Swapping residues in a nanobody against a PadR family regulator

The target is an archaeal PadR family transcriptional regulator: MFNEGKEKPLRRLKRKTTVENLWIYILKLLSEKPMYAYQLNRDIRDRFGFEIGSVSAYIVLYKLKNSGYVDIEWRNEGRPRKYYRITGSGRRLLKEGRAYMKKLIKMLE

The starting nanobody, numbered sequentially along its chain: QVQLVESGGGVVQAGGSLRLSCAASGSLSKYILLAWYRQAPGNVRRLVAAINRGETDGNYEDSVRGRFTISRDNAENTVSLQMNSLKPEDTAIYYCNVNLDLGGYASFESSWGQGTQVTVSS

Co-folded model of the target and the binder:
């Protein structure tokens, strides 16, 4: 990894709008259905086309849960499995995040 | 930087059990996530189990769910991995990992142990 001061502007923009704001992509996936943590980690790469560290989704889920944007739902799939579910507050945050991104793009047009 | 030392690895027959332990040189209570990874010969290092601060239940890879249990002991500054019903496919070097929250939703600092070998013979 290069020193942060040597990073080109577009690469920095990509990092700041993907891996460093992973929460919005997680909320988007959870807005469609509850998911378990390993499924989210896989689906970020598959759906949105960027790489994340193996533990990134787990840490962001913990922060989202503590802030009330997601909660846990246990499901019986032969044995209990921890699913994460978006809350009403999480849906509002996702809506606000998308609106802000649209505003930024419009301002640059 | 915290030092992490894994122990408890070894050779065991299929169906057996092992308990891995990771001793930390400082308090584990400050880390937002504690984890165990493993690396089989010729493969990339993969997450096996993780446990968030303040939680007693872990998250697990599908291949180990129901067989492995991650736990922490903040008083002893250890994180452990109880491995039951071991299979030859579990043969790997197991690494202890801790993650410090640097703020926001995107900044973490990982620290790693040197690893401990687990070999499961058929």
């Amino acid at each position: 990894m290069f020193n942060e001061g040597k990073e080109k502007p577009l690469r920095r923009l990509k990092r700041k709008t993907t891996v460093e704001n992973l929460w919005i992509y997680i909320l988007k996936l959870l807005s469609e259905k509850p998911m378990y943590a390993y499924q989210l980690n896989r689906d970020i790469r598959d759906r949105f086309g960027f790489e994340i560290g193996s533990v990134s989704a787990y840490i962001v889920l913990y922060k989202l849960k503590n802030s009330g944007y997601v909660d846990i739902e246990w499901r019986n799939e032969g044995r209990p499995r921890k699913y994460y579910r978006i809350t009403g507050s999480g849906r509002r945050l996702l809506k606000e995040g998308r609106a802000y991104m649209k505003k930024l793009i419009k301002m640059l047009e | 930087q915290v030092q992490l030392v894994e122990s408890g690895g070894g050779v065991v027959q299929a169906g057996g059990s092992l308990r891995l332990s990771c001793a930390a040189s400082g308090s584990l209570s400050k880390y937002i996530l504690l984890a165990w990874y493993r690396q089989a010969p010729g493969n990339v290092r993969r997450l096996v189990a993780a446990i968030n601060r303040g939680e007693t239940d872990g998250n697990y890879e599908d291949s180990v769910r129901g067989r492995f249990t991650i736990s922490r002991d903040n008083a002893e500054n250890t994180v452990s991995l109880q491995m039951n019903s071991l299979k030859p496919e579990d043969t790997a070097i197991y690494y202890c990992n801790v993650n410090l929250d640097l703020g926001g939703y995107a900044s973490f600092e990982s620290s790693w142990g040197q690893g401990t070998q687990v070999t499961v013979s058929s």

All structures and binding effects here are model predictions, not experimental findings.

The first trial is N52L+Y105W. Binder N52, in CDR2, rests against target Y62, while Y105, in CDR3, touches target W23, K63 and L64 and hydrogen-bonds to S67. If these swaps are introduced, binding is predicted to improve. L52 stays against target Y62, and W105 gives up the S67 bond but also reaches V60. The broader ring probably covers this largely nonpolar helical patch better, though either swap could be responsible. This design becomes the incumbent, the best so far and the base for further swaps.

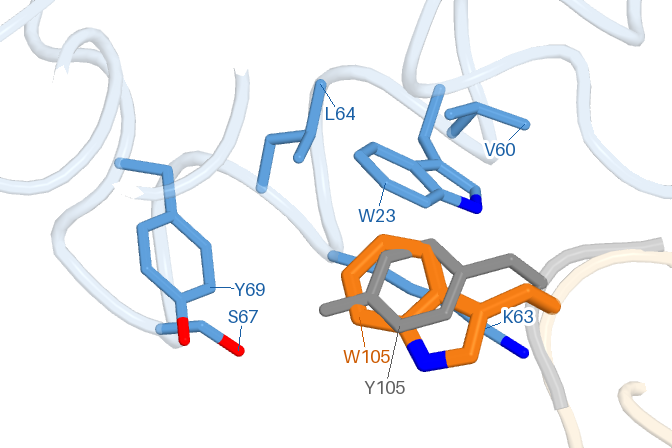
Y105W beside target W23, V60, K63, L64 and S67, with the old side chain gray, the new one orange and target residues blue. In every panel, a dashed line is a polar contact in that particular model; the description keeps to bonds found in a majority of the models.

Next, CDR3 is altered by N99G+D101T. N99 grazes target V55 and I59, and D101 forms a salt bridge with target K63. The predicted grip loosens. Neither replacement makes more than glancing contact, and neutral threonine cannot pair charges with lysine, a likely cost.

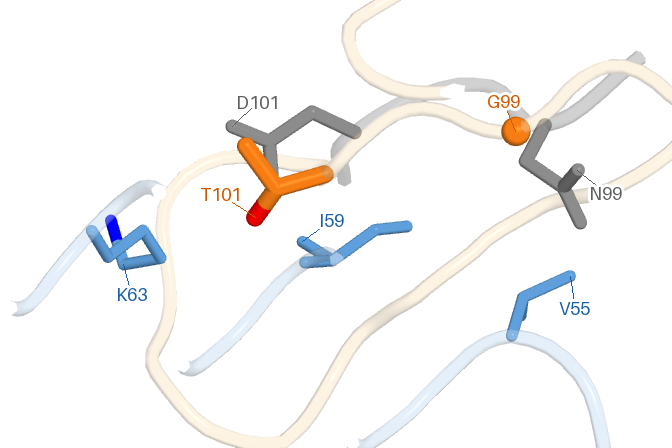
N99G+D101T near target V55, I59 and K63.

L52F+F108V changes the leucine against target Y62 and a CDR3 ring lying across target V55, S56 and I59. Should the binder carry both, its computed affinity falls. F52 adds target Y58, but V108 keeps only I59, suggesting that valine is too short to cover this helix.

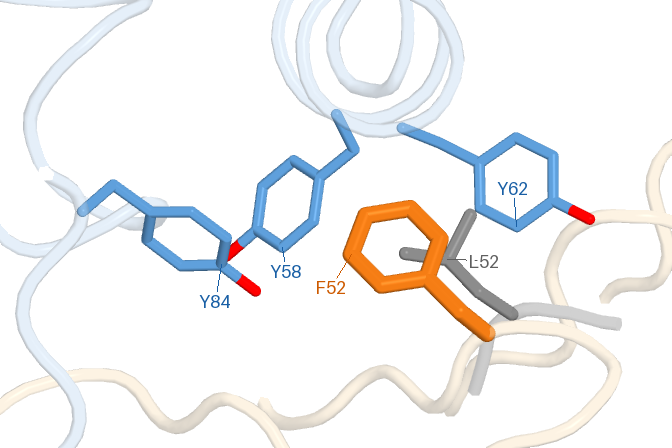
L52F with target Y58, Y62 and Y84.

In L33I+D101Y, the outgoing CDR1 leucine touches target V55, Y58 and I59, and the aspartate pairs with target K63. The swaps probably leave the binder holding less tightly, according to the prediction. I33 keeps the same partners, while Y101 hydrogen-bonds to K63, apparently a poor substitute for a salt bridge. Binder G104 also loses its backbone bond to that lysine.

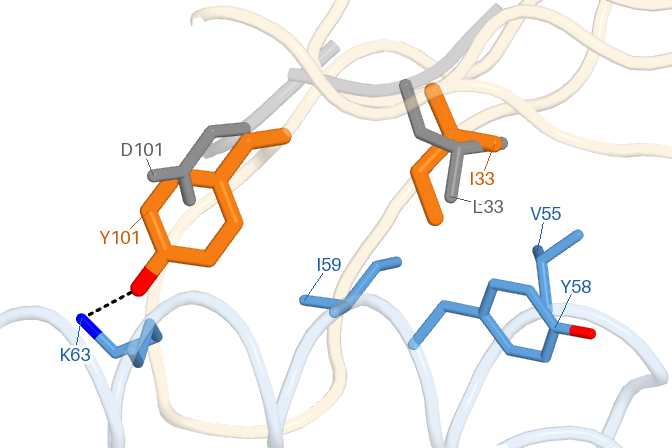
L33I+D101Y with target V55, Y58, I59 and K63.

N59D+F108Y acts on a CDR2 asparagine against target Y58 and the ring over target V55, S56 and I59. If the pair is introduced, modelled binding improves. D59 hydrogen-bonds to target Y58 and the backbone of Y38, while Y108 retains the ring's contacts and adds a hydrogen bond to S56. Both seem to gain polar partners with little change in shape, and both pass into the new incumbent.

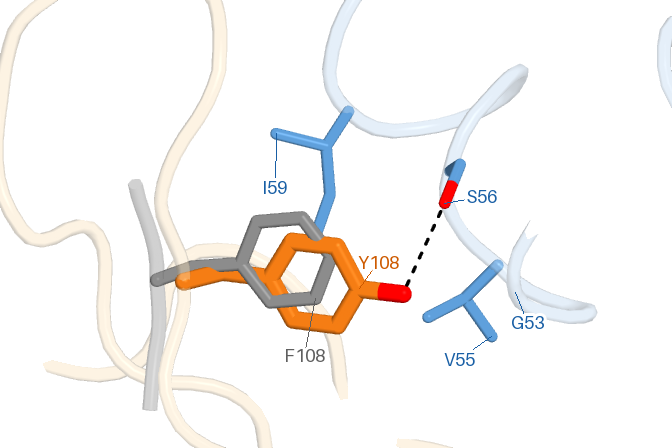
F108Y with target V55, S56 and I59.

The binder is then altered by I32F+D57N. I32, in CDR1, touches target I59 and Y62, and D57, in CDR2, brushes target W74. The grip is predicted to loosen. N57 settles against W74, but F32 leaves Y62 for V55 and Y58, and binder Y37, L47 and L52 each lose a contact. The bulky ring may displace its neighbors.

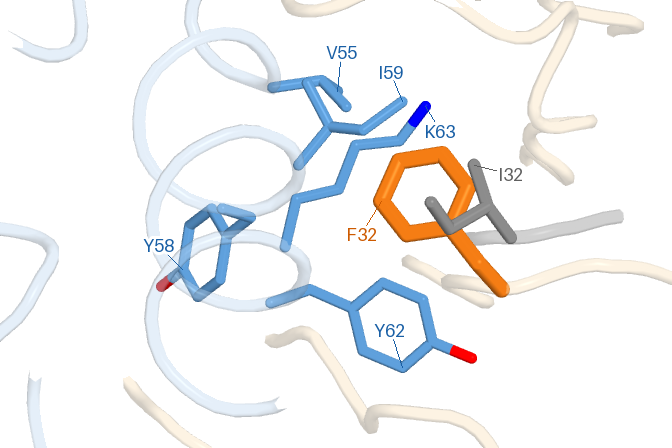
I32F among target V55, Y58, I59, Y62 and K63.

A50V+G104D involves a CDR2 alanine against target Y58 and the CDR3 glycine whose backbone bonds to target K63. With these swaps aboard, expected affinity rises. V50 offers Y58 more nonpolar surface. D104 loses the backbone bond and only skims K63, though binder D101 now lies closer against that lysine. Snugger packing or added negative charge may help, but the contacts do not settle which. The incumbent takes both swaps.

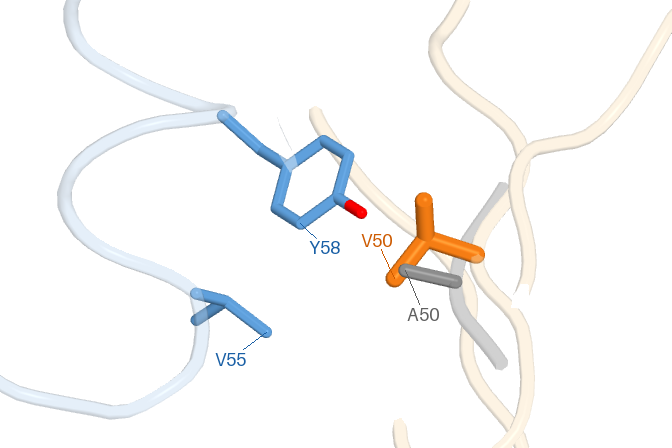
A50V with target V55 and Y58.

L52I+D59I replaces the leucine against target Y62 and the aspartate bonded to target Y58. The result is probably a far looser binder, by the model's estimate. I52 still meets Y62, and I59 of the binder touches target Y36, Y38 and Y58 but cannot hydrogen-bond through its side chain. Extra nonpolar contact seems not to repay the lost bond.

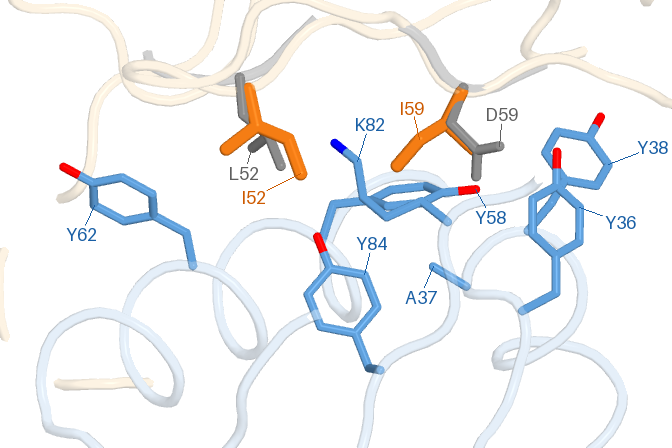
L52I+D59I near target Y36, Y38, Y58 and Y62.

L52D+E55L again changes the leucine at target Y62, along with a CDR2 glutamate salt-bridged to target K82. If these are introduced, predicted binding weakens. D52 takes over the salt bridge while staying against Y62, and L55 hardly reaches target I72 or K82. Putting a charge against the aromatic ring may cost more than the relocated bridge returns.

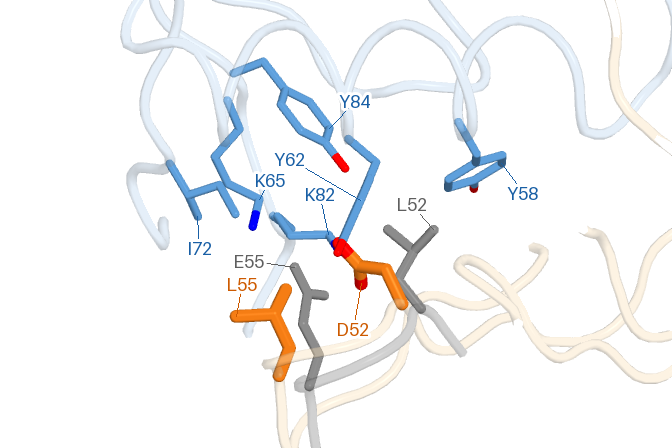
L52D+E55L near target Y62, I72 and K82.

With D59Y+D101Q, the binder changes the aspartates engaging target Y58 and K63. Its computed grip is greatly loosened. Y59 touches target Y36, Y58, K82 and Y84 and hydrogen-bonds to Y84, while Q101 stays against K63. Despite the wider contact, the Y58 bond and K63 salt bridge are gone, and removing two acids plausibly hurts against a surface rich in lysine and arginine.

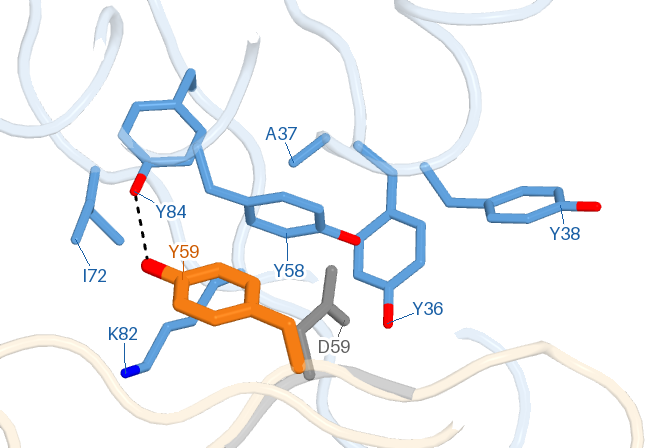
D59Y with target Y36, Y58, K82 and Y84.

L33M+N99Q concerns the leucine on target V55, Y58 and I59 and the asparagine just within reach of V55 and I59. Should the binder carry them, modelled affinity falls. M33 keeps its partners and Q99 makes fuller contact, but binder L47 and Y108 lose target V55, and Y37 loses S54. The longer side chains may crowd this area.

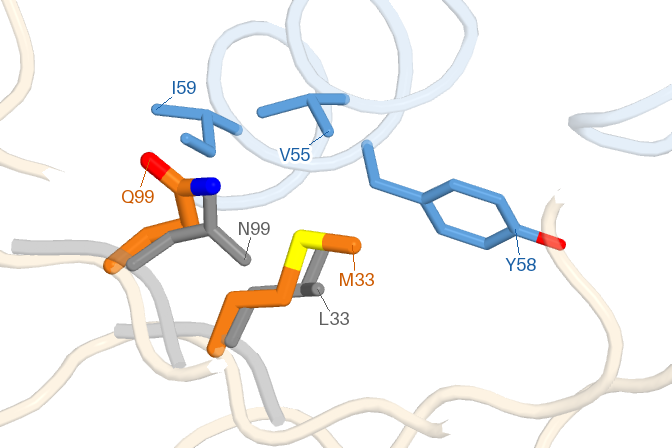
L33M+N99Q with target V55, Y58 and I59.

L52F+W105F exchanges the leucine at target Y62 and the tryptophan spanning target W23, V60, K63 and L64. The prediction is that this probably leaves binding less tight. F52 again adds target Y58, but F105 loses W23 and V60. The smaller ring appears unable to span the patch.

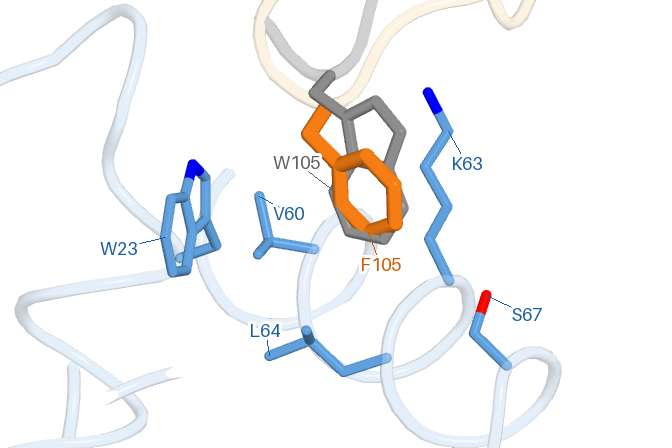
W105F with target W23, V60, K63 and L64.

In D59T+D104Y, one outgoing aspartate bonds to target Y58 and the other skims target K63. If both swaps are made, binding is expected to weaken. T59 touches Y58 without the hydrogen bond, and Y104 restores the backbone bond to K63. That recovery may be too little to offset the lost Y58 bond and two negative charges.

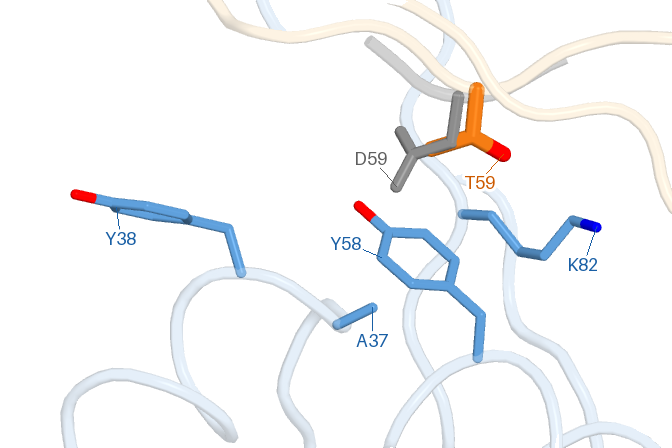
D59T with target Y38, Y58 and K82.

The binder is next altered by I32R+D104N. I32 lies against target I59, Y62 and K63, and D104 is at the edge of K63. The modelled grip slackens. R32 hydrogen-bonds to Y62 but leaves I59 and K63, while N104 regains the backbone bond. Lost nonpolar contact and a more positive charge near the lysine are both plausible causes.

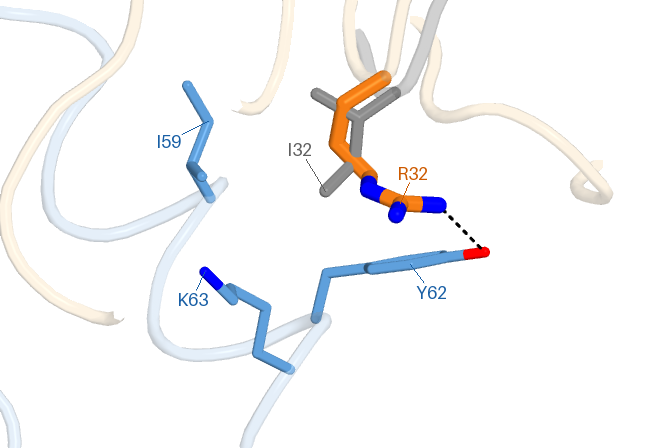
I32R with target I59, Y62 and K63.

I32G+Y108H changes that same isoleucine and the tyrosine that covers target V55, S56 and I59 and bonds to S56. Should the binder carry these, predicted affinity falls steeply. G32 has no stable contact, and H108 keeps only target I59. Together they probably leave much of the helix face uncovered.

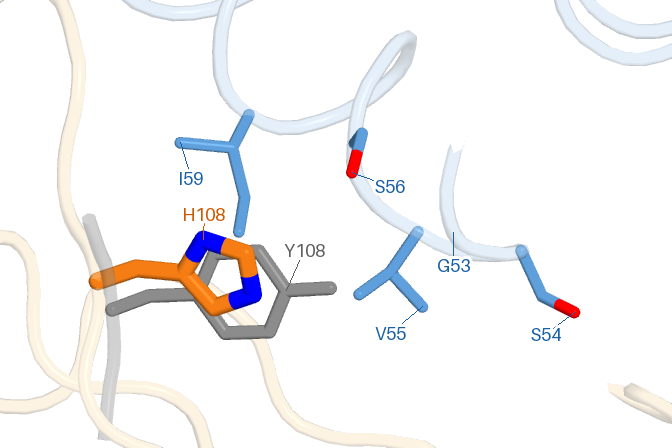
Y108H with target V55, S56 and I59.

I32Y+N99Q revisits the isoleucine on target I59, Y62 and K63 and the asparagine grazing target V55 and I59. The computed outcome is probably much looser binding. Y32 keeps all three partners and Q99 makes fuller contact, yet binder L33 loses target Y58, and Y108 loses V55 and its S56 bond. Added bulk again seems to disturb neighbors.

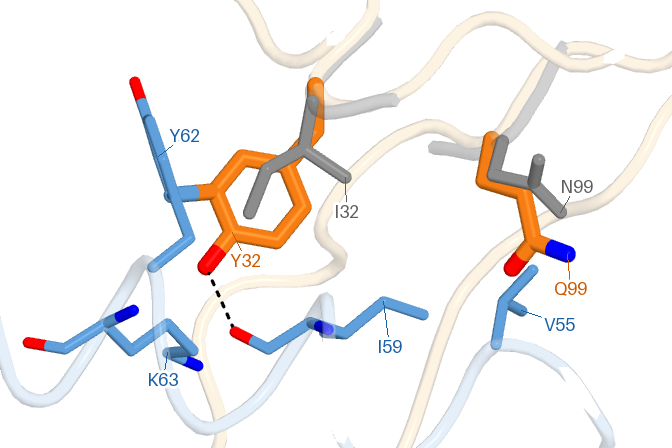
I32Y+N99Q with target V55, I59, Y62 and K63.

V50M+W105L replaces the valine against target Y58 and the tryptophan over target W23, V60, K63 and L64. If these are introduced, predicted binding weakens sharply. L105 retains only W23 and K63, and although M50 still meets Y58, binder L47 no longer does. One site may be underfilled and the other crowded.

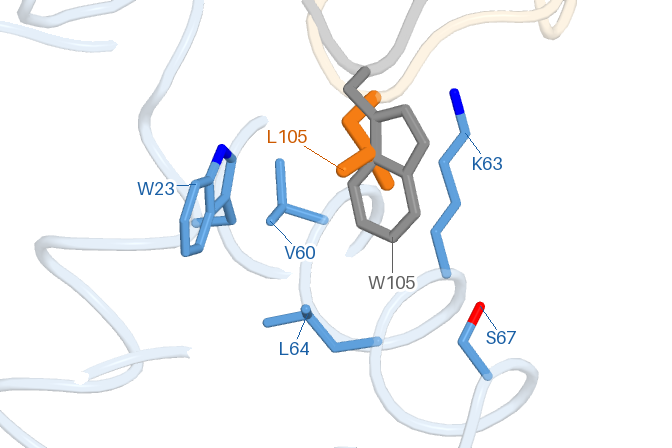
W105L with target W23, V60, K63 and L64.

The binder is altered by L33F+Y108V, at the leucine on target V55, Y58 and I59 and the tyrosine bonded to target S56. Its expected grip is thereby loosened. F33 keeps the same partners, but V108 loses S56, and framework residues Y37 and L47 lose target S54, with L47 also leaving V55. The missing hydroxyl and a bulkier residue at 33 could both contribute.

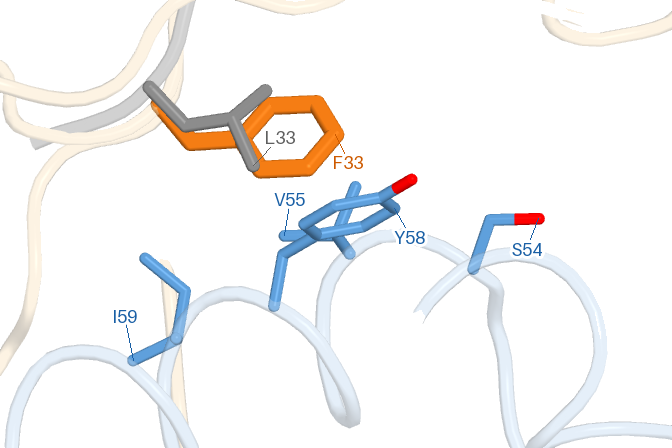
L33F with target S54, V55, Y58 and I59.

The best design overall carries A50V+N52L+N59D+G104D+Y105W+F108Y and is predicted to bind far better than the start, with a confidently modelled interface: QVQLVESGGGVVQAGGSLRLSCAASGSLSKYILLAWYRQAPGNVRRLVAVILRGETDGDYEDSVRGRFTISRDNAENTVSLQMNSLKPEDTAIYYCNVNLDLGDWASYESSWGQGTQVTVSS

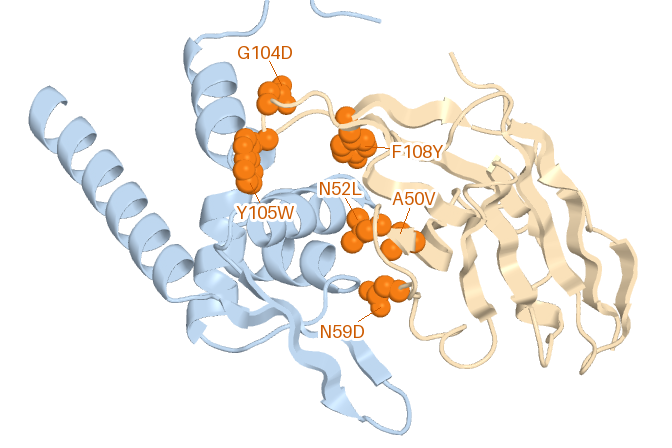
The whole final complex, with the target pale blue, the binder pale orange and side chains that differ from the start as orange spheres.

Because swaps came in pairs, preferences at single positions remain inferences. The predictions favor close coverage of the target helix running from V55 to L64. That means moderately sized aliphatic side chains at binder I32, L33, V50 and L52, a broad tryptophan at 105, and a tyrosine at 108 that both covers the helix and bonds to target S56. They also favor acids: binder D59 bonded to target Y58, D101 paired with K63, E55 paired with K82, and, less clearly, D104. Framework residues Y37, L47, E61, D62 and R65 also meet the target, but their preferences are untested.

The predictions discourage shrinking binder 105 or 108, neutralizing those acids, stripping the side chain from 32, or adding bulk at 32, 33 and 99. On this target, a new contact appears to be worth little when it costs a well-placed hydrogen bond, a salt bridge or a neighbor's fit.